# Fitting a minibinder to an RCK domain

How does a small helical protein grip a surface where greasy and polar groups sit side by side? This site, on an RCK N-terminal domain-containing protein from Oceanospirillales, mixes aromatic rings and hydrophobic side chains with asparagines, a lysine and exposed backbone. A binder has to cover the nonpolar parts without leaving polar groups cut off from hydrogen-bond partners.

The target sequence, which may be one domain of the protein: MLSWLSRFKKEEIKKLIVIDIGYNSHHLSKALLEIGHYQIVAYIDEEPWNHLNLMNGAKIHYPSELLALAEKNDVDGVLKFEGEGWQPDDDCLAALAHLNIGYMALLKDLNIDEQINSVVQRLSSGG

The starting minibinder, 74 residues long: DVLDDYLSPEGVARLRALSREEKQSIIEWLQSFLRIYQNLLRQNQSGSPRIIRMRRILNAKIRKLRRLIAILRE

Every complex described here is modeled, and every binding outcome is a prediction drawn from those models rather than a measurement.

The binder's third helix runs from target Tyr23, past Ile21 and Met55, to target Trp49, where the binder's fourth helix joins in. Mutations always refer to the binder. Each candidate is made from the current lead and compared with it, beginning with the starting design.

## 1. What does I36Y/Y37R do to the third helix?

Result: The pair is predicted to be severely damaging. Originally, binder Ile36 rests against target Asn53, and binder Tyr37 grazes target Asn50. With a bulky ring and a positive charge in their places, the binder cannot be placed reliably. Either mutation could be responsible, and neither is kept.

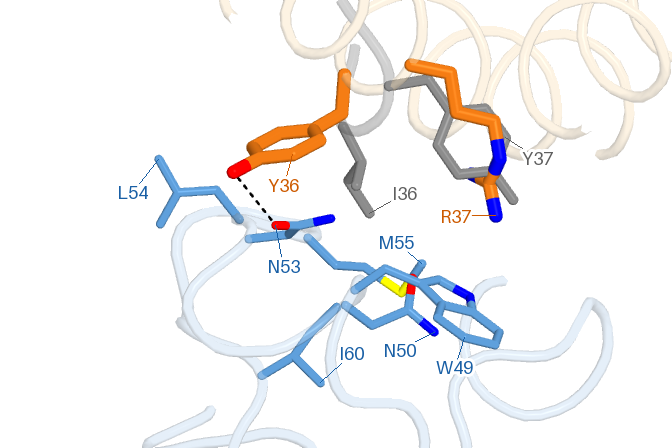
I36Y/Y37R, with old side chains in gray, new ones in orange, and target residues including Trp49, Asn50 and Asn53 in blue. In every panel, a dashed line is a polar contact in that particular model; some don't hold up in repeat predictions, and the text doesn't count them.

## 2. How does L58V fare in the fourth helix?

Result: This candidate scores above the start and becomes the current lead. Both leucine and valine lie against target Trp49. Valine branches closer to the backbone and may meet the ring differently, but the contacts do not explain the gain.

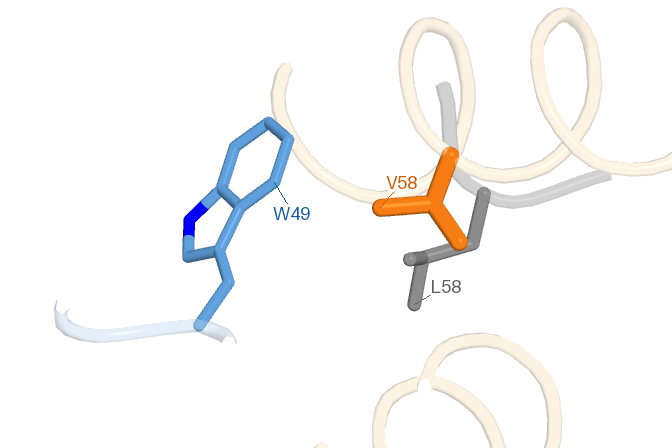
L58V beside target Trp49.

## 3. What comes of adding a ring with I26Y?

Result: The mutation is predicted to be advantageous and is carried forward. Tyrosine meets target Tyr23 from the third helix, as isoleucine did. A flat aromatic side chain plausibly matches the target's ring better than a branched aliphatic one.

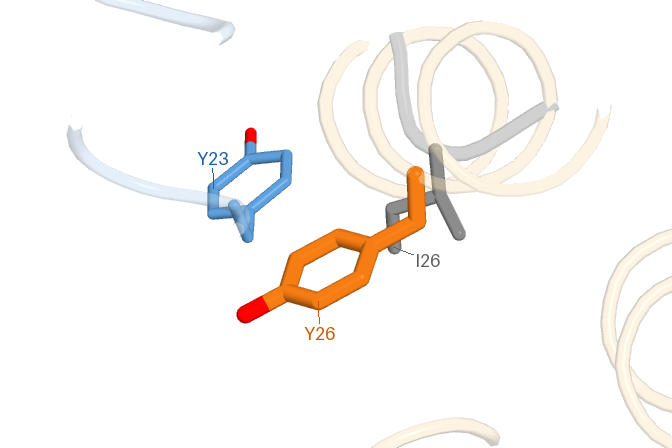
I26Y beside target Tyr23.

## 4. What comes of removing a ring with F33L?

Result: The candidate is expected to be a much stronger binder, and it takes the lead. Phenylalanine presses against target Ile21 and Met55, whereas leucine only brushes them. Binder Lys61 also loses its contact with target Trp49. Reduced contact does not itself explain the gain, but the rigid ring may have crowded the middle of the interface.

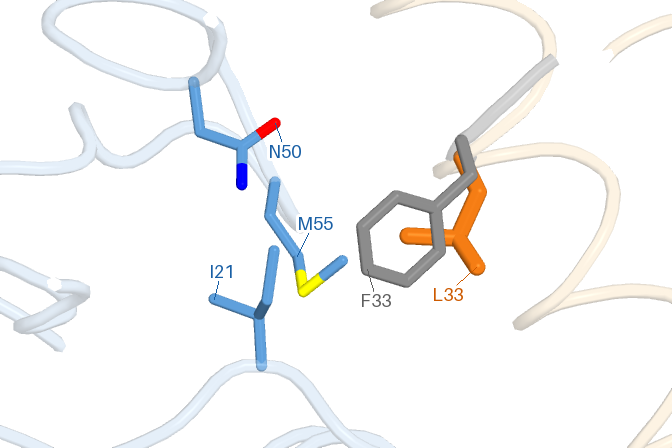
F33L with target Ile21, Asn50 and Met55.

## 5. How does the aliphatic swap W29I compare?

Result: It ranks far worse than the current lead. Binder Trp29 hydrogen-bonds to the backbone of target Ile21 and nestles against Gly22, Tyr23 and His26, where a loop enters a helix. Isoleucine has neither a ring nor a side-chain hydrogen-bond donor, which may be why no dependable binding arrangement emerges.

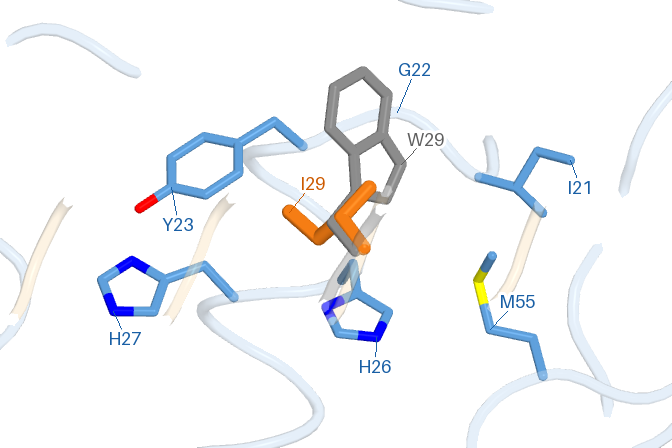
W29I laid onto the current lead's pose, near target Ile21, Gly22, Tyr23 and His26.

## 6. What about a polar side chain, with W29N?

Result: This is a far poorer predicted binder, so Trp29 stays. Asparagine can donate a hydrogen bond, but the model finds no convincing placement for the candidate. The short amide probably cannot both reach the target's Ile21 backbone and cover the neighboring surface as tryptophan does.

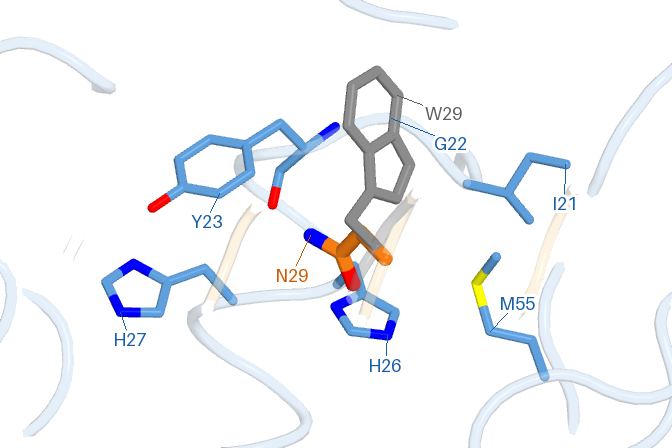
W29N overlaid on the current lead's pose, near target Ile21, Gly22, Tyr23 and His26.

## 7. What is the effect of trimming a carbon with I36V?

Result: The candidate scores below the current lead and is set aside. Valine still touches target Asn53, while binder Ser32 gains packing against target His26, and binder Leu33 against target Ile21 and Met55. However, binder Ile57 and Val58 let go of target Trp49, suggesting that the binder shifts at the expense of its fourth helix.

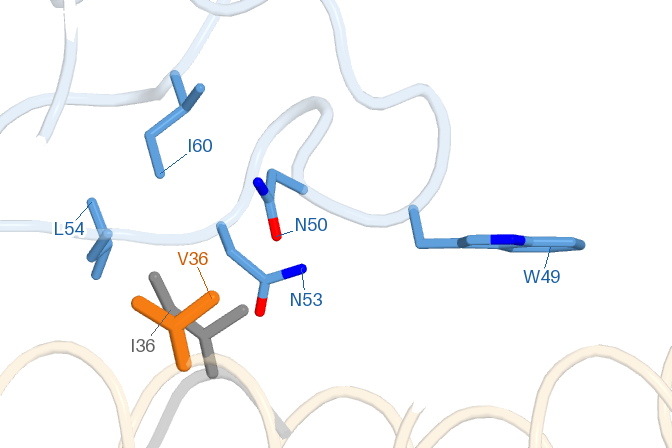
I36V among target Trp49, Asn50, Asn53, Leu54 and Ile60.

## 8. How does the pair E22D/W29L perform?

Result: A much weaker binder is expected, and the lead is unchanged. Binder Glu22 only skims target Tyr23, while Trp29 holds the target's Ile21 backbone and nearby residues. The mutated binder has no trustworthy pose. Losing tryptophan is the likelier cause, though this pair cannot separate the two effects.

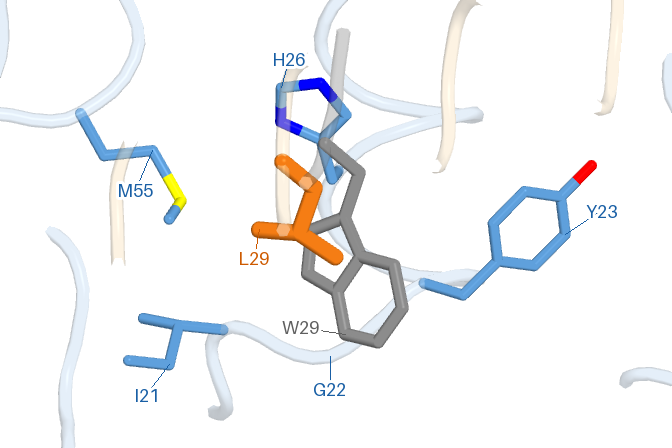
W29L with target Ile21, Gly22, Tyr23, His26 and Met55.

## 9. Where does W29V rank?

Result: It falls far below the current lead. No reliable complex is modeled, so valine's contacts are unknown. It presumably leaves bare much of the target surface that tryptophan covers around Gly22, and its side chain cannot replace the hydrogen bond.

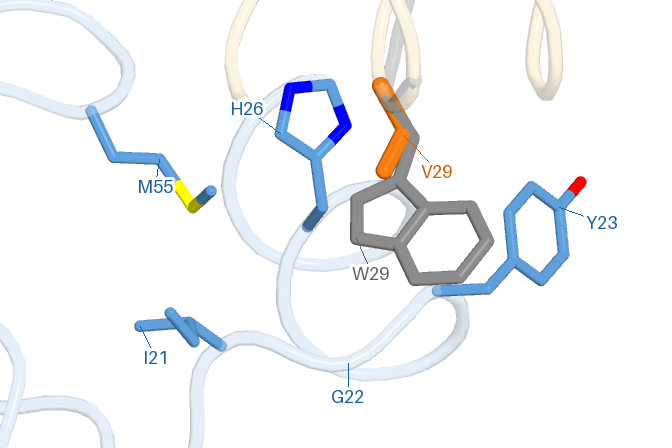
W29V superimposed on the current lead's pose, near target Ile21, Gly22, Tyr23 and His26.

## 10. What happens when L40Q introduces an amide?

Result: The mutation is predicted to be tolerated, with no clear gain, and is not kept. Glutamine preserves leucine's packing against target Trp49 and adds a hydrogen bond to its backbone. Binder Tyr37 and Lys61 gain contact with that tryptophan as binder Met54 loses it, so the changes may offset one another.

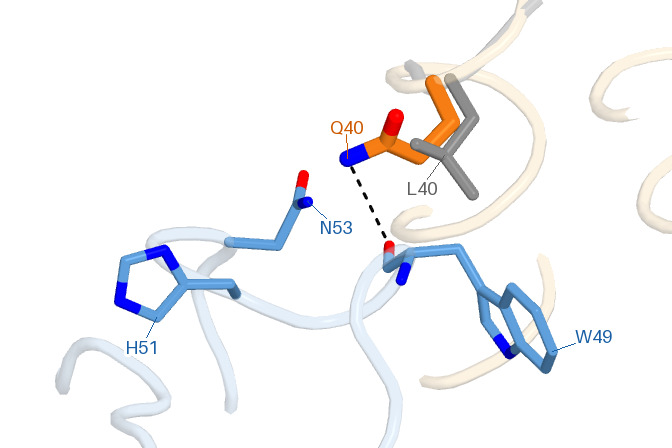
L40Q with target Trp49, His51 and Asn53.

## 11. How does a different ring, W29H, compare?

Result: Histidine is predicted to be highly damaging, and the lead stands. Like tryptophan, it contacts target Gly22, Tyr23 and His26, and its backbone hydrogen bonds extend beyond Ile21 to Gly22 and Tyr23. Yet binder Ile57 and Val58 come away from target Trp49. The smaller ring may make its bonds only by drawing the binder out of position.

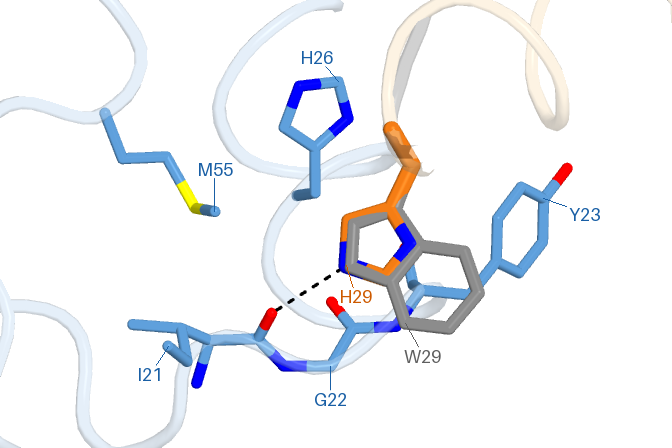
W29H with target Ile21, Gly22, Tyr23, His26 and Met55.

## 12. What does Y26H change?

Result: The candidate ranks about level with the current lead, which keeps Tyr26. Histidine also lies against target Tyr23, and binder Ser25 gains a hydrogen bond to that residue. This fits the idea that position 26 benefits from a flat ring without needing tyrosine specifically.

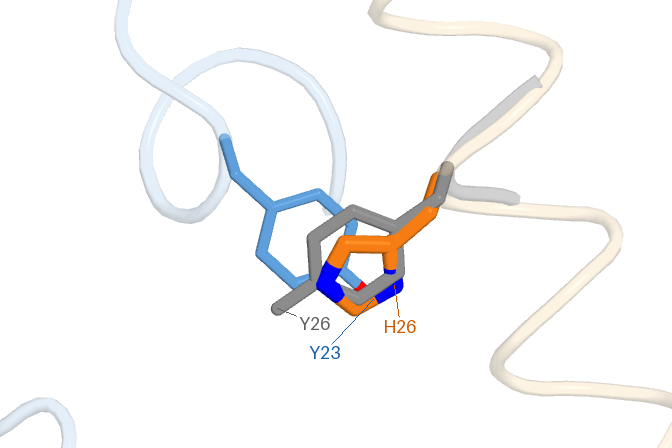
Y26H beside target Tyr23.

## 13. What follows from shortening two side chains with L40A/L65V?

Result: This is a better predicted binder, and it becomes the current lead. Alanine retains contact with target Trp49, while position 65, in the fourth helix, has no lasting target contact before or after. Binder Ile36 now also reaches target Leu54, Met55 and Ile60, although binder Ser32 loses its hydrogen bond to target His26. The third helix may settle closer to these hydrophobic strand residues, but neither mutation can be credited alone.

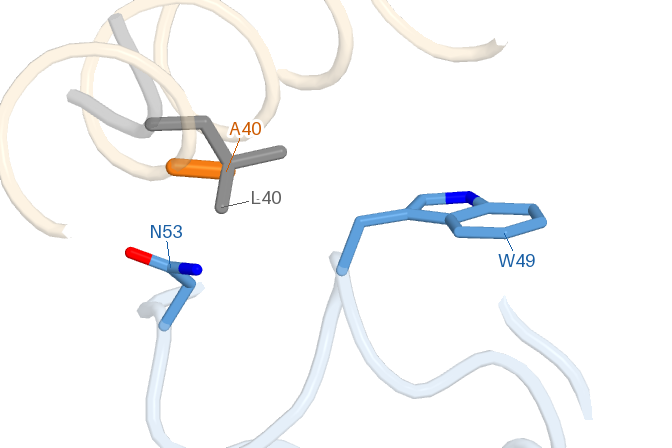
L40A with target Trp49 and Asn53.

## 14. Does S25N make a difference?

Result: Predicted binding is about the same, so Ser25 remains. Asparagine keeps serine's contact with target Tyr23 and extends to His27. The added contact may be too peripheral to matter.

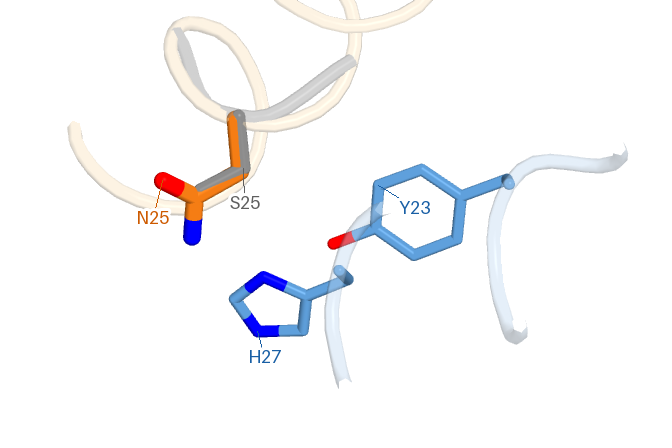
S25N with target Tyr23 and His27.

## 15. What does removing a charge with E22S do?

Result: It scores on a par with the current lead and is not adopted. Glutamate and serine both make only glancing contact with target Tyr23, suggesting that this charge contributes little to the interface.

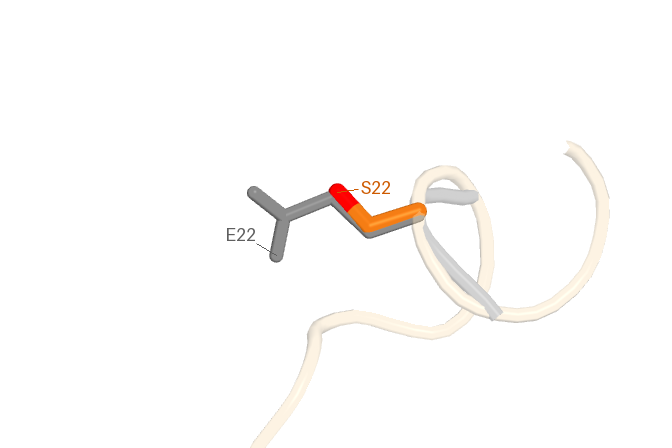
E22S, with no target residue close enough to be drawn.

## 16. How does the bulkier V58F fare?

Result: Phenylalanine is predicted to be tolerated, without an advantage, and Val58 stays. The ring keeps contact with target Trp49 and adds Glu47. Binder Asn44, Arg50 and Ile51 now meet that tryptophan, while binder Tyr37, Ala40 and Ile57 leave it. This looks like a comparable alternative packing, so small size alone is unlikely to explain the earlier gain from valine.

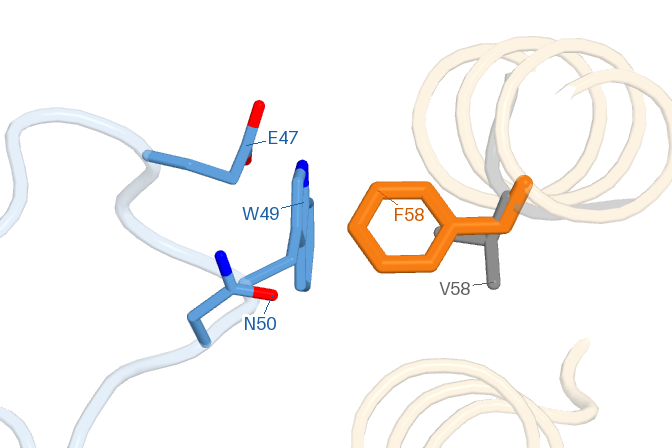
V58F with target Glu47, Trp49 and Asn50.

## 17. What does W29L do on its own?

Result: The candidate is expected to be a far weaker binder and is dropped. Leucine still touches target Gly22, Tyr23 and His26, but the hydrogen bond to Ile21 disappears. Binder Ile36 also loses target Leu54, Met55 and Ile60, suggesting that tryptophan helps seat the helix well beyond its own position.

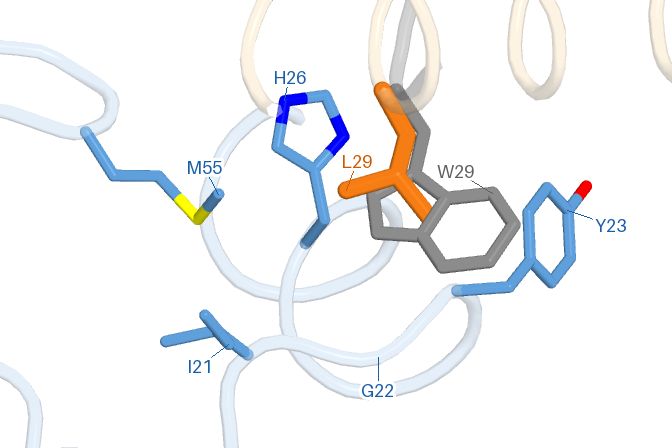
W29L among target Ile21, Gly22, Tyr23, His26 and Met55.

## 18. What happens when N39Y trades an amide for a ring?

Result: The ranking hardly moves, and the lead is retained. Binder Asn39 both touches and hydrogen-bonds to target Asn53. Tyrosine keeps only the packing, and binder Ile36 slips off target Ile60. The hydrogen bond appears dispensable, perhaps because water can replace it.

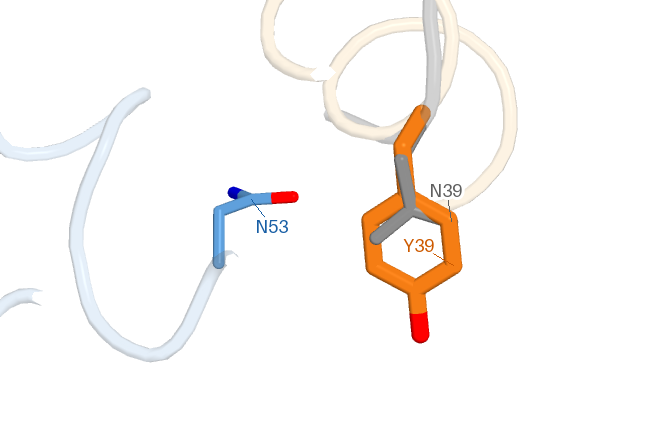
N39Y beside target Asn53.

## 19. How does a negative charge, N39E, compare?

Result: This mutation is predicted to be roughly neutral and is not carried forward. Glutamate rests against target Asn53 without asparagine's hydrogen bond, again suggesting that position 39 accepts varied chemistry.

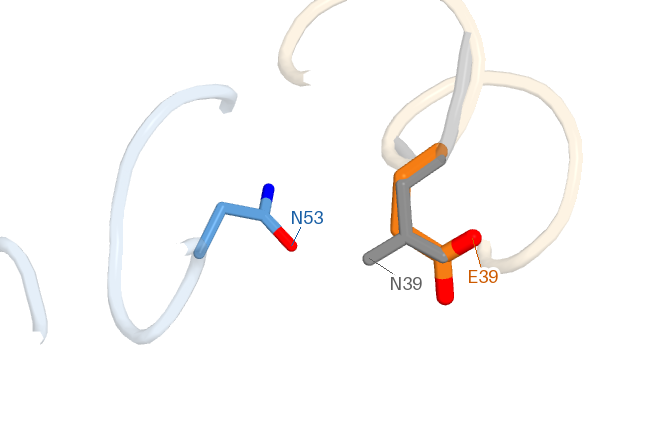
N39E beside target Asn53.

## What this target wants from a binder

The best design in the series is candidate 13, which carries I26Y/F33L/L40A/L58V/L65V. It ranks far better than the start, and its interface is modeled with confidence.

Its sequence: DVLDDYLSPEGVARLRALSREEKQSYIEWLQSLLRIYQNALRQNQSGSPRIIRMRRIVNAKIRKVRRLIAILRE

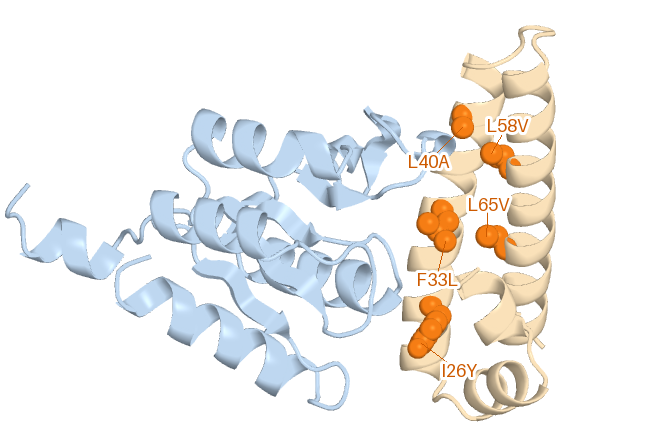
The final complex, with the target in pale blue, the binder in pale orange and side chains that differ from the start as orange spheres.

Above all, the predictions favor tryptophan at binder position 29, where a broad ring covers target Gly22, Tyr23 and His26 while hydrogen-bonding to the Ile21 backbone. Nearby, they favor an aromatic ring at 26 against target Tyr23, leucine over phenylalanine at 33, and isoleucine at 36 against the target's strands. Binder Glu28 forms a salt bridge with target Lys30 in both the starting and final designs, though no candidate tests its value.

At the other end, binder Tyr37, Ala40, Met54, Ile57, Val58 and Lys61 gather around target Trp49 in a largely nonpolar cradle. Valine is favored over leucine at 58, with phenylalanine comparable to valine, and alanine at 40 is supported only in combination with valine at 65. Positions 22, 25 and 39 tolerate the substitutions tried.

The predictions argue against replacing Trp29, shortening Ile36 or introducing I36Y/Y37R together. They also give little reason to chase extra hydrogen bonds for their own sake, and appear instead to favor side chains that let the binder sit against target Tyr23 and Trp49 at the same time.